Reshaping a nanobody against rubrerythrin

Our target is rubrerythrin from Bacteroidales, possibly a single domain of it: MTHLSVSEERRNGVSQRGKYREELLRSQQGELDAVLMYQRLAKVVKTDKEREAFLQLAKEEGRHASVFHAYTQKALKPKKTMARIMPILYCLLGKKRLYKMIAKGEYDAAVGYEHLIADFPEVESVKNDEKRHGDIVSGLL

Our starting nanobody, numbered sequentially along its chain, is: QVQLVESGGGLVQAEGSLRLSCLVSGDISGSNVLGWYRQAPGKQREFVARITGDGNTLYADSVRGRFTISKDNSKKTLYLQMGSLQPEDTAVYYCRLFQDYIYWGQGTQVTVSS

The two are predicted to dock like this:
Amino acid sequence: MTHLSVSEERRNGVSQRGKYREELLRSQQGELDAVLMYQRLAKVVKTDKEREAFLQLAKEEGRHASVFHAYTQKALKPKKTMARIMPILYCLLGKKRLYKMIAKGEYDAAVGYEHLIADFPEVESVKNDEKRHGDIVSGLL
Amino acid sequence: QVQLVESGGGLVQAEGSLRLSCLVSGDISGSNVLGWYRQAPGKQREFVARITGDGNTLYADSVRGRFTISKDNSKKTLYLQMGSLQPEDTAVYYCRLFQDYIYWGQGTQVTVSS
């Protein structure tokens, strides 16, 4: 009955050592930071349509953070960096360029989450939302 | 090094029940996420169920309502209660622990005859 294989145990462990936890923590942090970023954007934009859109996106990024938290089980604090620079970027870049950058970030996140779905199935809803978020932001232009 | 040992598999008739166990050599409370996956011959491994450290559960649609995942932190044991078993449930069932890494057991065979 006894089958000892150090290479089999190492193969199963090594291929997944630390990678997913670090990535899930970075994803959780990014979603939390995005909550503050979108809340801040909602305060500087000029129309109710834009404000309502960014407030809804902020809410959804909070839900996404909770999806990653289910696996990391670690409380993180949102970082204020993106939220603090966003009004400055709005003034310097203008709405058109800024929203394109934000939408690209959302689409890149969706692509980046794809490989997690096999092992973390609720990430699929996050990926689909990120794609939709990119469309929403692009549609404000 | 965390070790996972599954047991409780076997041969069972359709509509029958089995209870799988997975003994974990490390602590399973707190921030650990435990789950069950399965692999039928010639198919990719698929998700069955998982339970978070705080007790929240998620099930694959194919098993919802028939299977129940649970754990006993004091016994360091993850369970899968499988009811209303069908031949399509035939697979090797793997225990999985997510901590810093993903750790797998060696699996236990479940065979459901018609």

Nothing here is measured: structures and effects on binding are all computed predictions.

Step 1. We begin with the nanobody swaps V33W, L58H and D100Q. Val33 in CDR1 rests against target Tyr71, Leu58 in CDR2 meets target Glu122, and Asp100 in CDR3 grazes target Gly18 and Arg21. The modelled interface deteriorates, so the starting design remains the parent, our best so far. No reliable pose emerges; tryptophan may be too bulky beside Tyr71, but any swap could be responsible.

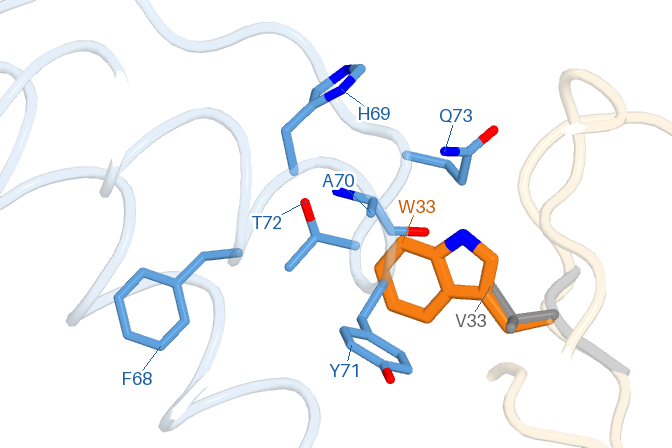
V33W overlaid on the parent's pose, old side chain gray and new orange, with target residues Phe68 through Gln73 in blue. Each close-up shows one of several predicted models, with close polar atoms joined by dashes; a bond that most other predictions lack is treated as absent in the text.

Step 2. Next come V33I, G53D and D100E. Val33 and Asp100 sit as before, and Gly53 in CDR2 brushes target Gln73. Again the modelled interface deteriorates, and we keep the parent. The variant's placement is uncertain, so contacts cannot tell us why.

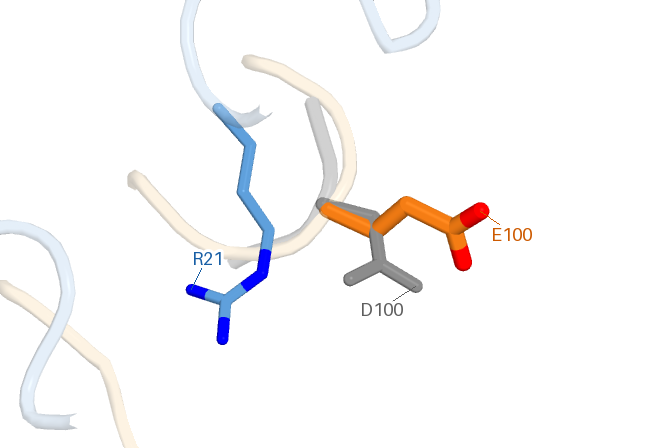
D100E on the parent's pose, beside target Arg21.

Step 3. Consider G30L, S31A and D100G. In CDR1, Gly30 skims target Gln73 and Ser31 leans on it, while Asp100 lies by target Arg21. The result is a poorer modelled interface with no dependable pose, and the swaps are dropped. Glycine might make CDR3 too flexible.

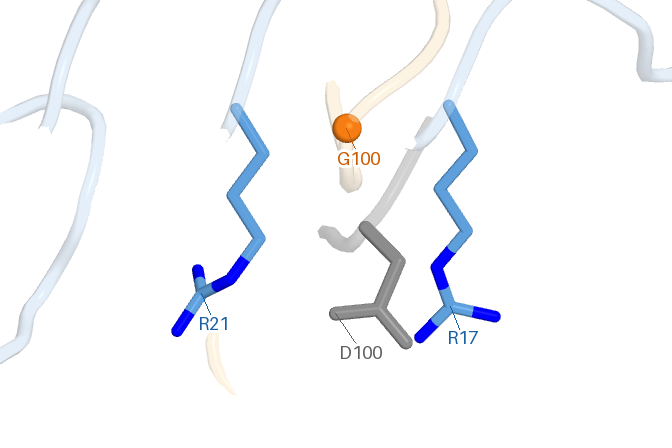
D100G with target Arg17 and Arg21.

Step 4. Now take G53S, Y101S and I102L. Gly53 borders target Gln73; in CDR3, Tyr101 lies against target Gln16 and Gly18, and Ile102 against target Tyr20 and Asp119. The modelled interface holds about level, and the parent stays. Ser53 hydrogen-bonds to Gln73, Leu102 keeps isoleucine's partners, and Ser101 only just reaches Gly18. Perhaps the new bond offsets the lost ring.

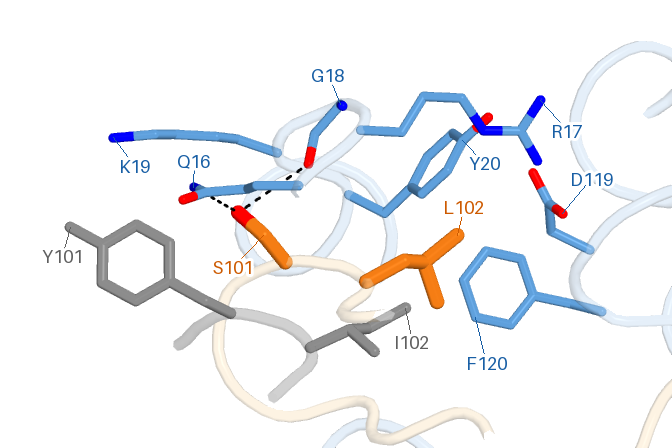
I102L and Y101S with target Gln16, Gly18, Tyr20 and Asp119.

Step 5. This step combines G30E, R96K and F98Y. Gly30 skims target Gln73. In CDR3, Arg96 holds target Asp119 by a salt bridge and a hydrogen bond to its backbone, while Phe98 nestles among target Tyr20, Arg21, Leu24, Tyr71 and Phe120. The modelled interface improves, giving us a new parent. Glu30 makes no lasting contact, Lys96 keeps only the backbone bond, and Tyr98 meets target Arg17, Tyr71 and Phe120. As the nanobody shifts, its framework Tyr37 reaches target Pro121 and hydrogen-bonds to target Glu122, which also gains framework Phe47 but loses its salt bridge to binder Arg50. The framework gains may outweigh the lost charge pairs, though no single swap can be credited.

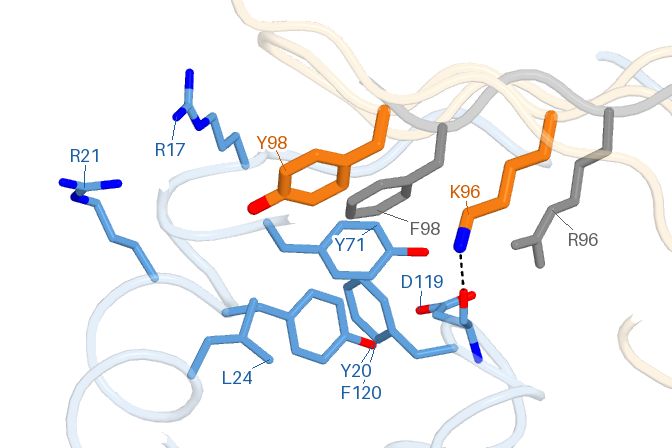
F98Y and R96K with target Arg17, Tyr71, Asp119 and Phe120.

Step 6. On this parent we try R50F, Y98E and I102L. Arg50 in CDR2 lightly contacts target Ser66, Ala70 and Glu122; Tyr98 lies against target Arg17, Tyr71 and Phe120; Ile102 meets target Tyr20, Asp119 and Phe120. The modelled interface deteriorates sharply, and the parent stands. Without a trustworthy pose, we can only suspect the cost of burying a carboxylate among aromatic rings.

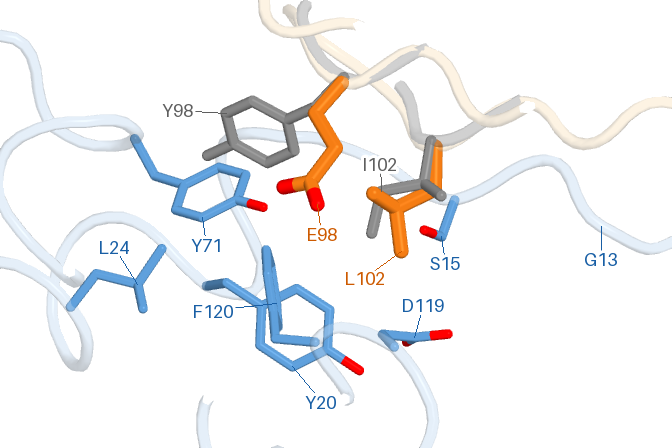
I102L and Y98E on the parent's pose, with target Tyr20, Tyr71, Asp119 and Phe120.

Step 7. Here we have R50K, Y98I and Y101A. Arg50 and Tyr98 have the partners just described, and Tyr101 now lies along target Val14, Ser15 and Gln16. A large deterioration of the modelled interface follows, so nothing carries forward. The pose is unresolved; plausibly, isoleucine and alanine cannot replace broad, flat rings.

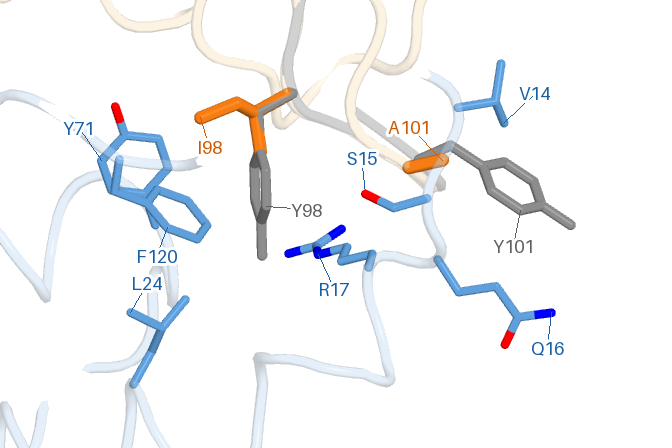
Y98I and Y101A on the parent's pose, with target Val14 through Arg17, Tyr71 and Phe120.

Step 8. What about V33I, R50E and D100G? Val33 touches target Tyr71, Arg50 lies near target Glu122, and Asp100 shares a backbone-to-backbone hydrogen bond with target Arg17. The modelled interface becomes far worse, and we return to the parent. No convincing pose appears. Glu50 could repel Glu122, and glycine could loosen the loop beside Arg17.

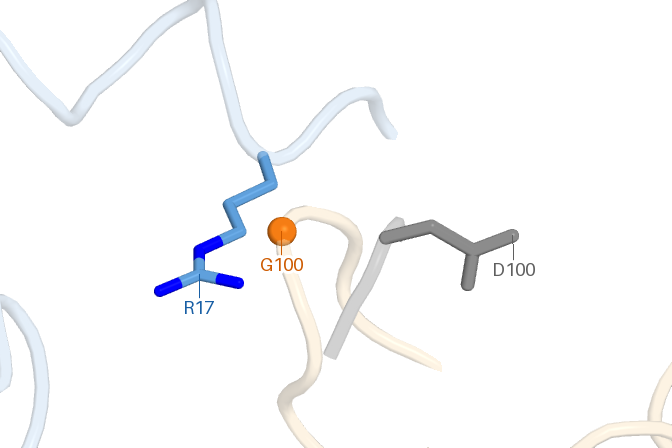
D100G on the parent's pose, beside target Arg17.

Step 9. We turn to V33I, Y98D and Y103H. Val33 and Tyr98 both press on target Tyr71, while Tyr103 in CDR3 has no consistent partner. The modelled interface deteriorates steeply, leaving the parent in place. The variant cannot be placed reliably, but a short, charged aspartate seems a poor match for the target's Tyr71 and Phe120.

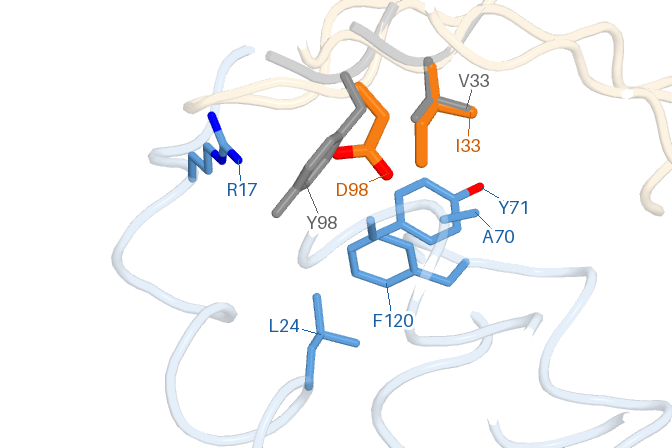
Y98D and V33I on the parent's pose, with target Leu24, Tyr71 and Phe120.

Step 10. The swaps are V33F, Q99Y and I102P. Val33 contacts target Tyr71, Gln99 in CDR3 grazes target Arg17, and Ile102 sits against target Tyr20, Asp119 and Phe120. The modelled interface improves greatly, and this becomes the parent. Phe33 spans target Ala70 and Tyr71, while Tyr99 and Pro102 keep their predecessors' contacts. The pose moves: binder Asn32 hydrogen-bonds to the Tyr71 backbone and joins binder Thr52 against target Gln73, while Phe47 leaves target Pro121 and Tyr101 leaves target Ser15. The ring at 33 may fill space better and proline may stiffen CDR3, but we cannot separate their effects.

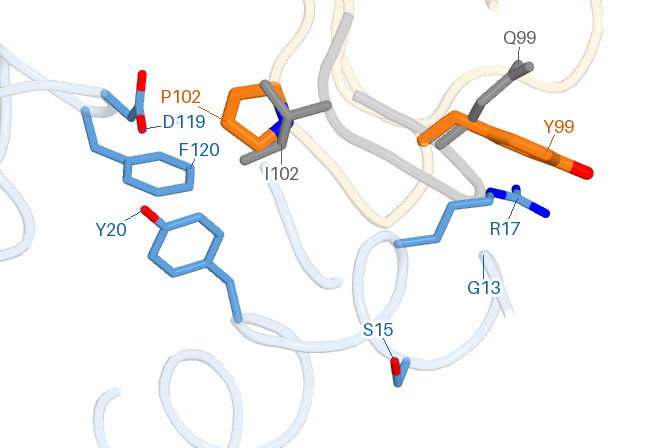
I102P and Q99Y with target Arg17, Tyr20, Asp119 and Phe120.

Step 11. Next are D54A, Y101W and Y103W. Asp54 in CDR2 brushes target Gln73. Tyr101 rests on target Gln16 and Arg17, hydrogen-bonding to the former, and Tyr103 just reaches Arg17. The modelled interface deteriorates severely, so we keep the parent. Ala54 and Trp103 remain peripheral; Trp101 adds target Tyr20 but loses the hydrogen bond. That loss may matter, though the contacts hardly explain so large a drop.

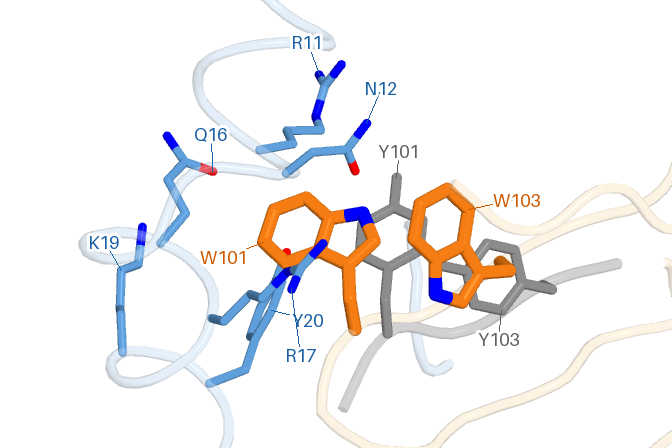
Y101W and Y103W with target Gln16, Arg17 and Tyr20.

Step 12. Now consider K96R, P102R and Y103M. Lys96 lies against target Tyr71, hydrogen-bonding to it and to the backbone of target Asp119. Pro102 meets target Tyr20, Asp119 and Phe120, and Tyr103 skims target Arg17. We get a much poorer modelled interface and discard the swaps. No clear pose emerges. Arginine served at 96 initially but may not fit the shifted arrangement, and another at 102 could crowd the loop.

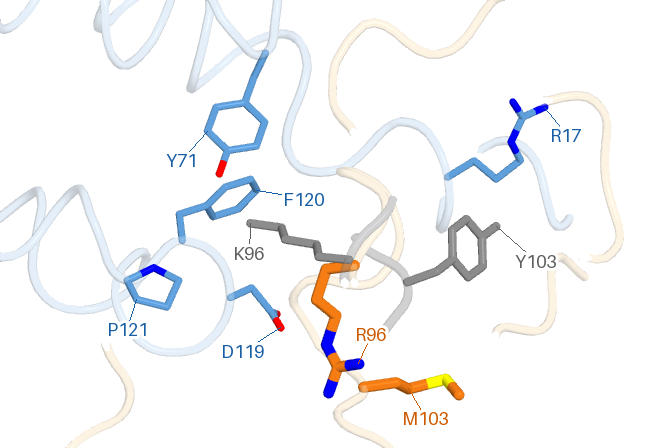
K96R and Y103M on the parent's pose, with target Arg17, Tyr71 and Asp119.

Step 13. Take S31A, F33Y and G53V. Ser31 now has no stable partner, Phe33 covers target Ala70 and Tyr71, and Gly53 grazes target Gln73. The modelled interface improves, and all three swaps enter the parent. Ala31 stays unengaged, while Tyr33 keeps the ring contacts and adds hydrogen bonds to target Tyr71 and Glu122. Val53 settles against Gln73 as Thr52 leaves it, and framework Arg45 reaches target Pro121. The added hydroxyl and the valine's packing are both plausible contributors.

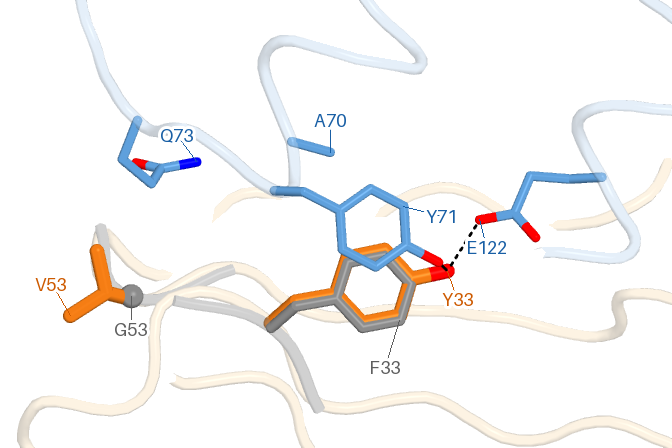
F33Y and G53V with target Ala70, Tyr71, Gln73 and Glu122.

Step 14. We move to N32I, D100E and Y101T. Asn32 in CDR1 bonds to the target's Tyr71 backbone and touches its Gln73. Asp100 leans on target Arg17, and Tyr101 spreads over target Gln16, Arg17, Lys19 and Tyr20. The modelled interface deteriorates greatly; the parent stays. The pose is uncertain, but isoleucine's side chain cannot hydrogen-bond, and threonine probably covers too little of that stretch.

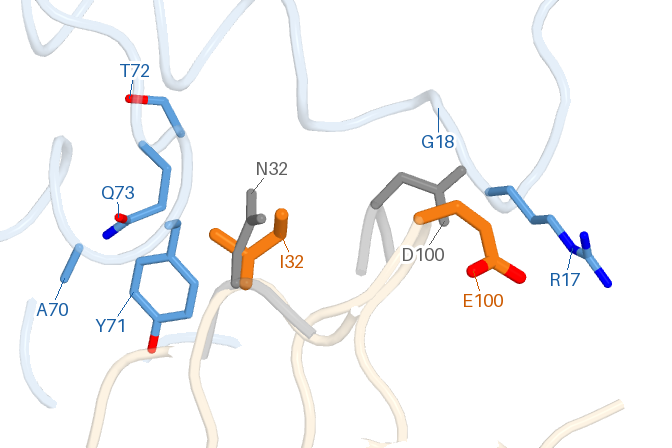
N32I and D100E on the parent's pose, with target Arg17, Tyr71 and Gln73.

Step 15. Here the swaps are Y33G, R50P and V53I. Tyr33 engages target Ala70, Tyr71 and Glu122, Arg50 touches Ala70, and Val53 meets target Gln73. The modelled interface suffers a steep decline, and the parent is retained. No credible pose remains. Glycine removes both ring and hydroxyl, and proline may distort the strand leading into CDR2.

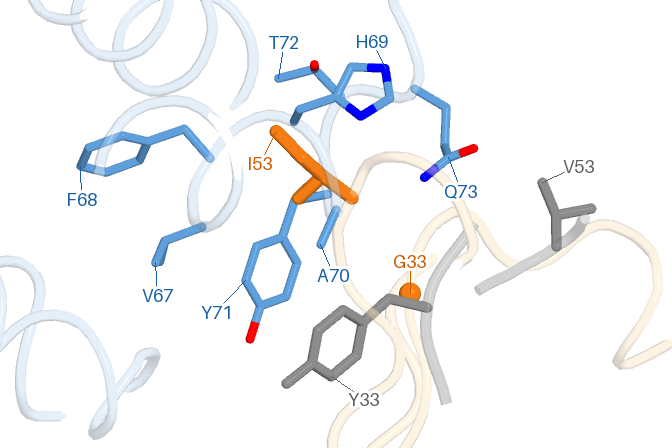
V53I and Y33G on the parent's pose, with target Val67 through Gln73.

The best design is therefore that of step 13, whose modelled interface is confidently predicted and far better than the start's. It carries G30E, S31A, V33Y, G53V, R96K, F98Y, Q99Y and I102P.

Its sequence is: QVQLVESGGGLVQAEGSLRLSCLVSGDISEANYLGWYRQAPGKQREFVARITVDGNTLYADSVRGRFTISKDNSKKTLYLQMGSLQPEDTAVYYCKLYYDYPYWGQGTQVTVSS

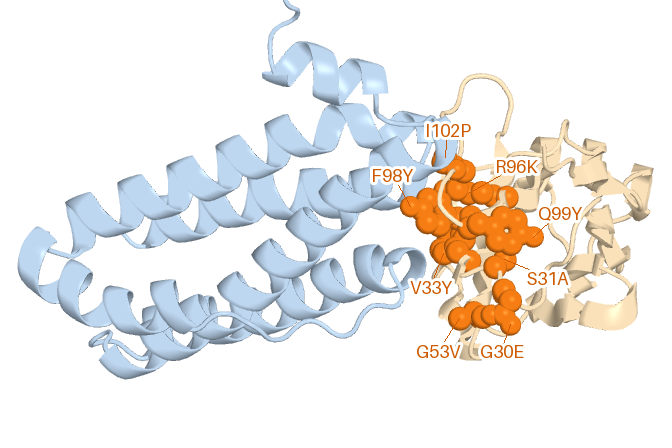
The whole final complex, target pale blue and binder pale orange, with side chains that differ from the start as orange spheres.

So what does this target want? Swaps always came in groups, so these preferences are inferences. The predictions favor surrounding target Tyr71 with rings and hydrogen bonds. Binder Tyr33 and Tyr37 bond to it and to target Glu122, Asn32 reaches its backbone, Lys96 links it to the backbone of target Asp119, and Tyr98 sits against it and target Leu24 and Phe120.

Around that core, they favor tyrosine at 101 along target Gln16 to Tyr20, compact proline at 102 against target Tyr20 and Phe120, and valine at 53 beside target Gln73. The framework takes part too, with Arg45, Phe47 and Trp104 covering target Asp119, Pro121 and Glu122.

The predictions disfavor designs with acidic or aliphatic residues at 98, or with glycine, isoleucine or tryptophan at 33. Every variant replacing binder Arg50 or Asp100 fares worse, as does every one replacing Tyr101 after the pose first shifts. On this evidence, avoid removing the central rings or putting negative charge against the target's aromatic patch.